The target was an invasion associated locus B family protein, or possibly a single domain of it. Its binding site consisted mainly of β-strands and their adjoining loops, where aromatic and aliphatic side chains lay among charged ones. All structures and effects on binding described here were computed, and none was measured.

Target sequence: MFARKFAPALVFVAFGAGIAHAEVPVRIDQFDHWGAYSYKSGDSVSCYVLSRPVSQQPATVDHGDNFFIVSRLSPGDKLVPEAAMGYDLKDGAQMTAAVGDKTFPMFTKDRHGWVRDETQEPSMISAMKGGAQLELQATSKRGTATSYSYSLSGITAALKRIETCR

The starting design was an 81-residue minibinder: QSEKVKEFFRKFREAARKAVEEFKKIDDPEAREEAFDYFMSKLKRAIEKNKDTIGLTPEQVIFLEMEAANAFYREFRKLEQ

Predicted complex (target, then binder):
Amino acid sequence: MFARKFAPALVFVAFGAGIAHAEVPVRIDQFDHWGAYSYKSGDSVSCYVLSRPVSQQPATVDHGDNFFIVSRLSPGDKLVPEAAMGYDLKDGAQMTAAVGDKTFPMFTKDRHGWVRDETQEPSMISAMKGGAQLELQATSKRGTATSYSYSLSGITAALKRIETCR
Amino acid sequence: QSEKVKEFFRKFREAARKAVEEFKKIDDPEAREEAFDYFMSKLKRAIEKNKDTIGLTPEQVIFLEMEAANAFYREFRKLEQ
């Protein structure tokens, strides 16, 4: 790209447009504890929602930055719930997400956890829409048992918002 | 967002895409576990080496890690089934 300083590259993004569909994700809305984000993925747009925990245990350790995420990875794809931890997880260690009386075992790899039984992902999403909190239990690579509480306030609206990400 | 952040995102996401294409070629379960660890470690190190200089936010870091991890996980899950 030879003359990239031309005004057209700066101007084709109107005042709101620079926040819509960029390589770098842009927060397109916030619903209480859940932010909705969009990003350019090839020739299409992808979206996800994320939240940070409202509490972390034990209080005496450095948890890093922890998120719970629900993604629509490509057009027409299902919603994929995921835990993204600020530290390395113990390979093969149990991670569980609980919403009310429903419990979802998680497969863990590196710093990430996904619902172990993929066929249960819709059930987890439904539980999250109907629940108040998601309780996550994990184990660090060094063997520390950790737990997190995520408020589900705003998640239904956030998930509705990203339905338009095609 | 700065031109440096945009350029890092382009390069990182392309490297992750290429790593996933190499990952898809691996059928042996033990080799797949090792490849996942290798590629994710390499990608995470690239973020760690550059994040302060470029000025990546925690949300930007988690996106890059999430997109890469999900791409590998999707391929990982296909062969585990």

Three binder helices met the site. Helix 1 lay against target Glu23, Val24 and Pro25, helix 2 faced target Lys109 to Arg111, and helix 3 ran across the strands. Each variant was made from, and compared with, the best design so far, termed the incumbent.

R13K was predicted to diminish binding. In helix 1, Arg13 had formed a salt bridge with target Glu23 and hydrogen bonds to the backbone of target Glu23 and Lys40. Lysine instead rested against target Tyr39 and Ser41, and the binder shifted. The charge was conserved, so the position probably depended on the reach and multiple hydrogen-bond donors of the guanidinium group.

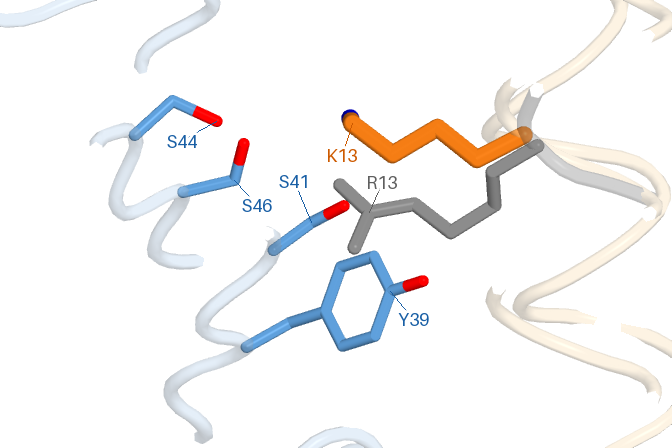
R13K near target Tyr39 and Ser41, with the old binder laid onto the new pose; in close-ups the old side chain is gray, the new one orange and target residues blue. These views use one predicted model apiece and draw its polar contacts as dashes; only those that persist from model to model count as bonds in the text.

With F9L/E65Y, predicted affinity fell sharply. Phe9 in helix 1 had covered target Val24 and Pro25, whereas leucine reached only Val24. In helix 3, Glu65 had merely grazed target His112, with which Tyr65 made a backbone hydrogen bond. The pose moved and binder Arg13 let go of target Lys40, but the two mutations could not be judged separately.

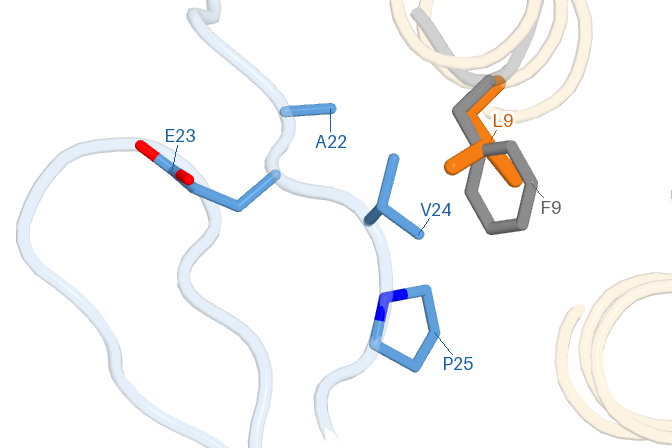
F9L beside target Val24 and Pro25, with the old binder laid onto the new pose.

F36E/R77E left predicted affinity essentially unchanged. Phe36 in helix 2 had leaned on target Lys109, while Arg77 in helix 3 had bonded to the backbone of target Val115 and Arg116 and paired with Glu118. Neither glutamate kept a stable contact. These interactions may have been dispensable, or offset in the shifted pose, where binder Arg10 paired with target Glu23 and binder Arg13 bonded to target Tyr39 and Ser41.

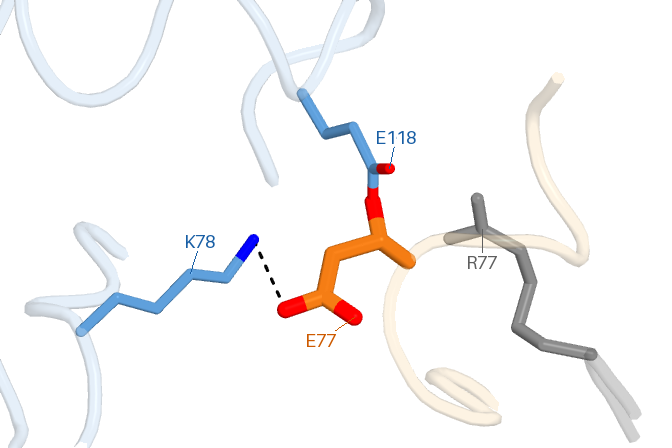
R77E near target Lys78 and Glu118, with the old binder laid onto the new pose.

The predicted effect of F9N was strongly negative. Asparagine traded the ring's packing against target Val24 and Pro25 for a hydrogen bond to the backbone of target Glu23. A polar amide was presumably a poor cover for this nonpolar patch, and the new bond little compensation.

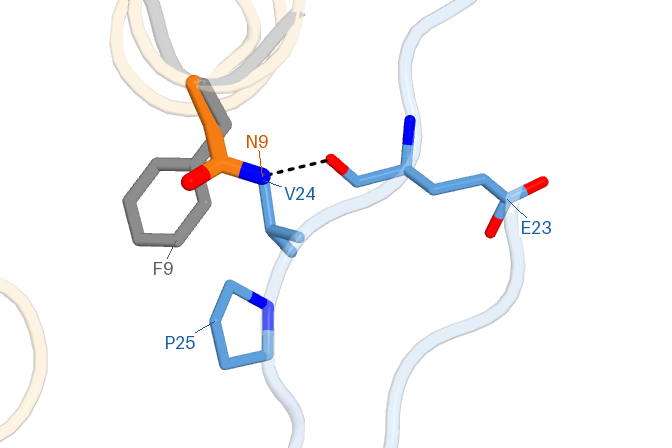
F9N beside target Glu23, Val24 and Pro25, with the old binder laid onto the new pose.

F9V had a roughly neutral predicted effect. Valine lost target Pro25 but lay against Glu23 and Val24, and binder Arg10 gained contact with target Phe15. An aromatic ring was therefore not essential here. Taken with the asparagine result, this suggested that nonpolar contact with target Val24 mattered more than reaching Pro25.

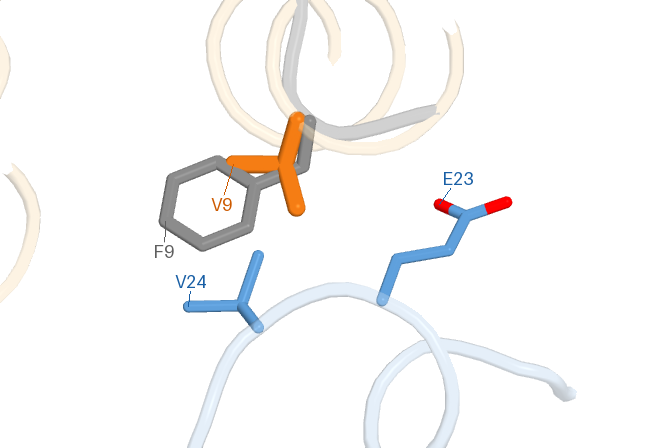
F9V beside target Glu23 and Val24, with the old binder laid onto the new pose.

Predicted affinity fell with E3M/I62L. Position 3 in helix 1 had no lasting target contact as either residue. In helix 3, Ile62 had sat against target Phe67 and Ala84, and leucine exchanged Ala84 for Ile69. The binder moved, breaking the links from its Arg13 to target Lys40 and from its Lys44 to target Asp110. Altered branching at position 62 was the likelier cause, although it was not tested alone.

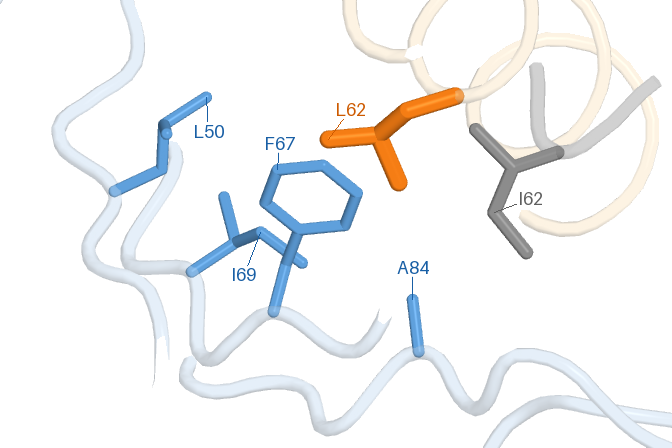
I62L among target Leu50, Phe67, Ile69 and Ala84.

F9W/E59L was predicted to diminish binding greatly. Tryptophan kept the contacts with target Val24 and Pro25 and added packing and a hydrogen bond with Tyr39. In helix 3, Glu59 had formed a salt bridge with target Arg52, while leucine settled against target Tyr37, Leu50 and Phe67. Binder Phe63 also lost target Tyr39. The extra nonpolar contact apparently could not repay the lost charge pair, the displaced neighbors, or both.

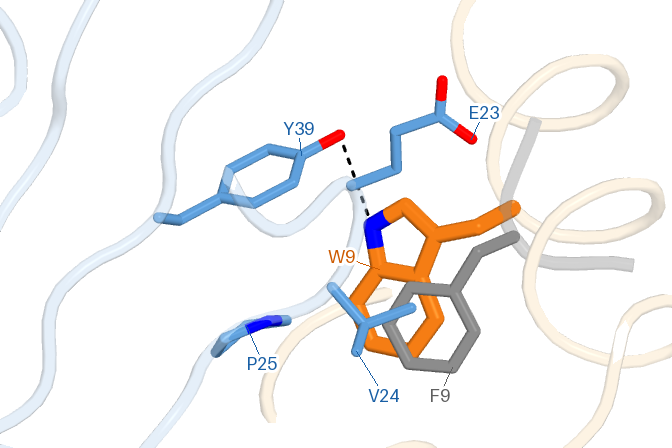
F9W beside target Glu23, Val24, Pro25 and Tyr39.

For Q1N, the predicted effect was negative. Gln1, in the binder's terminal loop, had touched target Val24, and asparagine, one methylene shorter, made no persistent contact. Binder Gln60 also lost Val24, and binder Arg13 lost target Lys40. Shorter reach could explain the local loss, though not obviously the more distant ones.

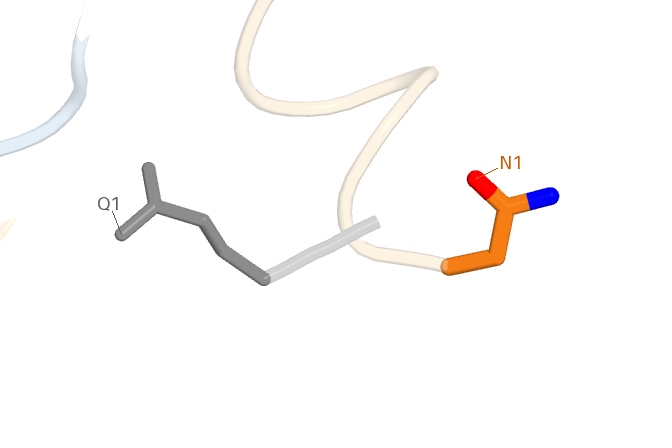
Q1N, with the old binder laid onto the new pose and no target residue close enough to be drawn.

E65M was predicted to boost binding. Like the glutamate before it, methionine only brushed target His112, but binder Met40 now packed against target Asp110. Removing a negative charge near that aspartate may have relieved repulsion or reduced the cost of shedding water, although the direct contacts explained little. The variant became the incumbent, and Met65 was carried forward.

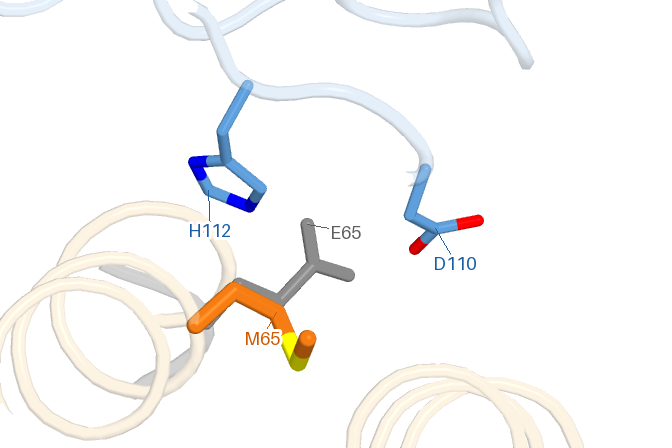
E65M near target Asp110 and His112.

P58L lowered predicted affinity steeply. Proline and leucine both contacted target Asp65, yet the pose shifted and binder Arg13 lost its bonds to target Glu23 and Lys40. Proline restricts the backbone and is well suited to the beginning of a helix, so it may have helped to seat this end of helix 3.

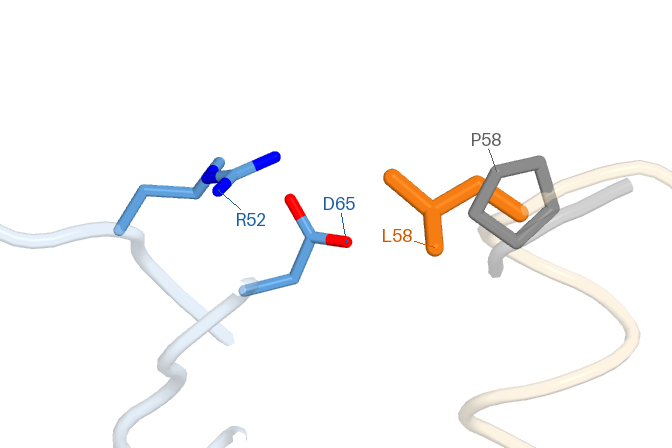
P58L beside target Arg52 and Asp65, with the old binder laid onto the new pose.

E59D likewise had a strongly negative predicted effect. In the incumbent, Glu59 paired with target Arg52 and lay against Phe67. Aspartate did neither and hydrogen-bonded to target Tyr37, while binder Arg13 moved from target Glu23 and Lys40 to Tyr39. Negative charge alone was insufficient, probably because the carboxylate needed the length of glutamate to reach the arginine.

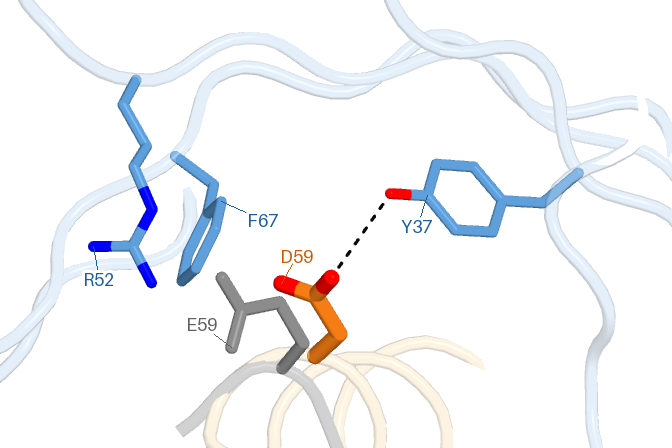
E59D among target Tyr37, Arg52 and Phe67.

A large fall in predicted affinity followed D37E/E59A. Asp37 in helix 2 had formed a salt bridge with target Lys109, but the longer glutamate lay near target Asp91, a like charge. Alanine at position 59 gave up target Arg52 and Phe67 without replacement. No other contact changes were apparent, which pointed to these local losses, although their shares remained unknown.

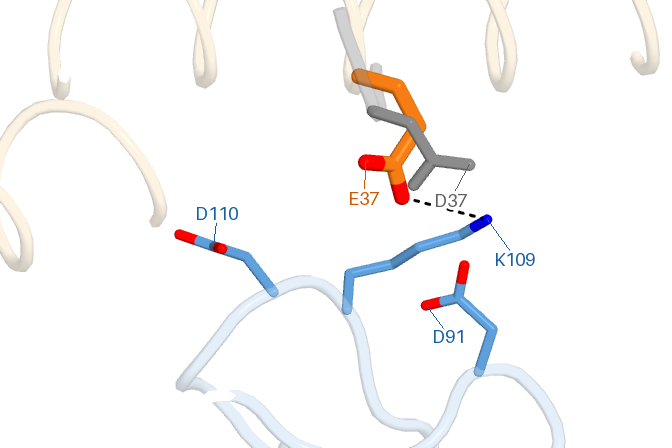
D37E near target Asp91, Lys109 and Asp110.

F63G was predicted to diminish binding severely. From helix 3, Phe63 had packed against target Pro25, Tyr39 and Tyr48, whereas glycine scarcely reached Tyr48. The binder shifted, its Arg13 and Glu67 moved against target Tyr39, and the salt bridge to target Glu23 broke. Removing the ring probably left a hydrophobic cavity, and glycine may also have loosened the helix.

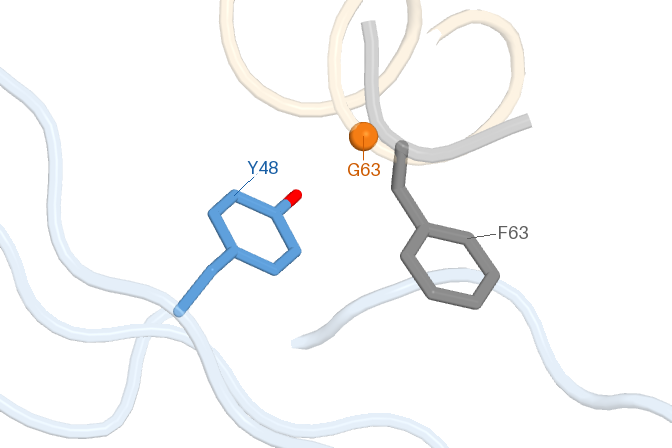
F63G beside target Tyr48, with the old binder laid onto the new pose.

When R13K was introduced alongside Met65, predicted affinity fell heavily. In place of the arginine's salt bridge and backbone hydrogen bonds, lysine made only glancing contact with target Glu23, Tyr39 and Lys40. Binder Met40 also left target Asp110. A loss in both backgrounds strengthened the inference that the guanidinium group itself mattered.

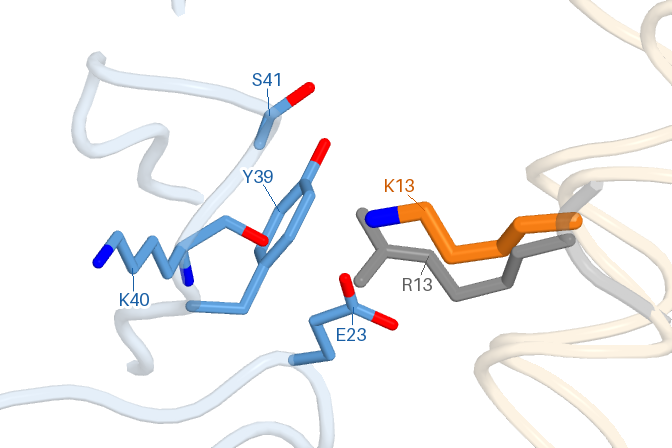
R13K near target Glu23, Tyr39, Lys40 and Ser41.

The predicted effect of F9L/P58A was markedly negative. Leucine again kept target Val24 and lost Pro25, while alanine, unlike the proline packed against target Asp65, only skimmed Arg52, Asp65 and Phe67. In the shifted pose, binder Arg13 lost its salt bridge and its bond to target Lys40. The result fitted a positioning role for Pro58, but leucine at position 9, never tested alone, could also have contributed.

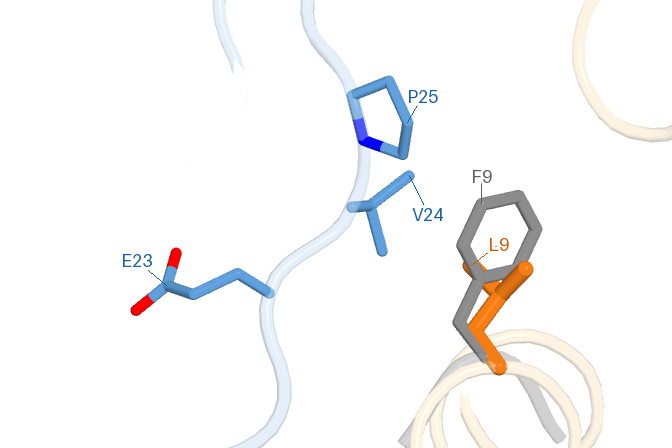
F9L beside target Glu23, Val24 and Pro25, with the old binder laid onto the new pose.

E59F/A69M was predicted to diminish binding substantially. Phenylalanine abandoned target Arg52 and Phe67 for Tyr37 and Leu50. In helix 3, Ala69 had fitted against target His112 and Trp114, and methionine kept both while extending to Asp110. The pose changed slightly enough to retain these neighbors, but binder Arg13 lost target Glu23 and Lys40. The missing Arg52 salt bridge was a plausible cause, and crowding at position 69 may have added to it.

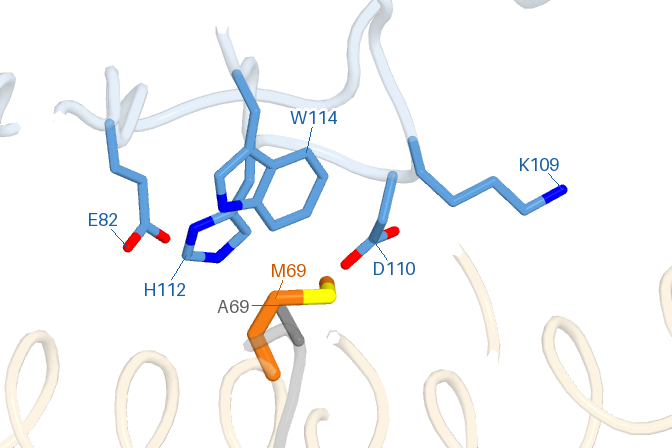
A69M near target Asp110, His112 and Trp114.

F63L/A69G brought a steep drop in predicted affinity. Leucine retained target Pro25 and Tyr48 but exchanged Tyr39 for Tyr37 and Leu50, and glycine lost the alanine's contacts with target His112 and Trp114. The binder adopted a different pose. Changing both nonpolar supports of helix 3 may have unseated it, though neither mutation was isolated.

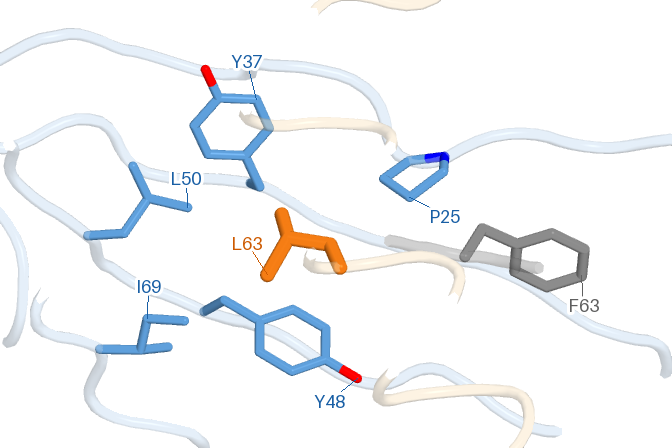
F63L among target Pro25, Tyr37, Tyr48 and Leu50, with the old binder laid onto the new pose.

With E33I/F36L, predicted affinity rose. In the incumbent's helix 2, Glu33 had paired with target Lys109, and Phe36 had lain against target Phe107, Lys109 and Trp114. Neither replacement held a steady target contact. Instead, binder Met40 moved from target Asp110 to Lys109, binder Phe72 also met Lys109, and binder Pro58 reached target Phe67, while binder Asn70 lost its hydrogen bonds to target Glu82 and Trp114. The gain was probably indirect, perhaps because the smaller leucine let neighboring side chains settle, but neither mutation could be credited alone. Both were carried forward.

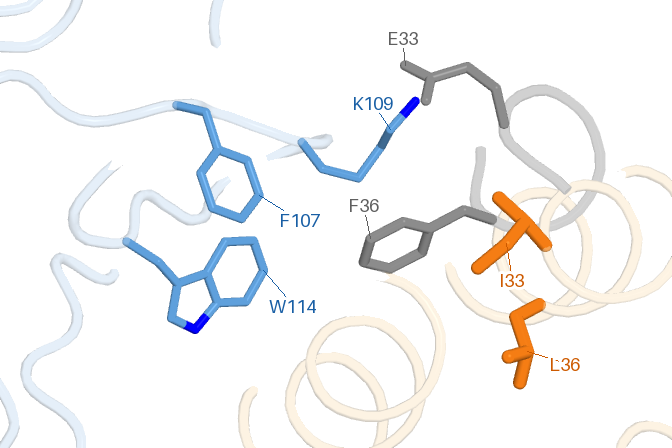
F36L and E33I near target Phe107, Lys109 and Trp114.

This E33I/F36L/E65M variant was the best design overall. It was predicted to bind far better than the starting design, and its interface was modelled with confidence.

Final sequence: QSEKVKEFFRKFREAARKAVEEFKKIDDPEARIEALDYFMSKLKRAIEKNKDTIGLTPEQVIFLMMEAANAFYREFRKLEQ

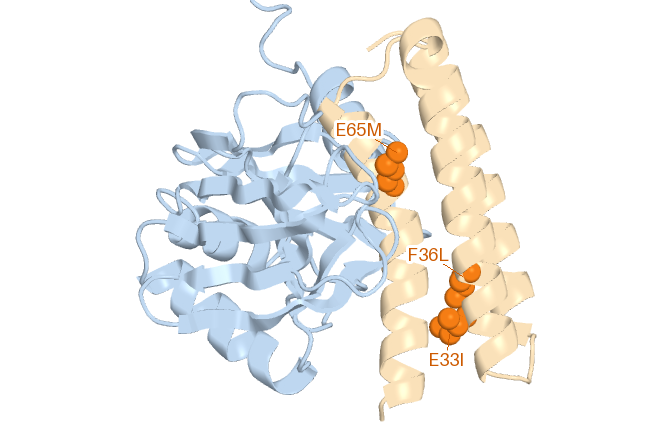
The whole final complex, with the target pale blue, the binder pale orange and side chains that differ from the start shown as orange spheres.

Overall, the predictions favored a binder with a nonpolar helix 3 face held by precisely placed charges. The best-supported positions were Arg13, bonding to target Glu23 and Lys40; Glu59, long enough to reach target Arg52; Pro58, beside target Asp65; and the Phe63 ring, against target Pro25, Tyr39 and Tyr48. Position 9 suited phenylalanine or valine against target Val24, and position 1 suited glutamine over asparagine. Paired mutations gave weaker support for retaining Ile62 against target Phe67, a small Ala69 against target His112 and Trp114, and Asp37 opposite target Lys109. Around this core, the predictions preferred methionine to glutamate at position 65, and isoleucine with leucine at positions 33 and 36. They argued against a polar amide at position 9, glycine in the helix 3 face, and trading the Arg52 salt bridge for hydrophobic bulk. They also disfavored the seemingly conservative swaps of lysine for Arg13 and aspartate for Glu59, which kept the charge but lost the contacts.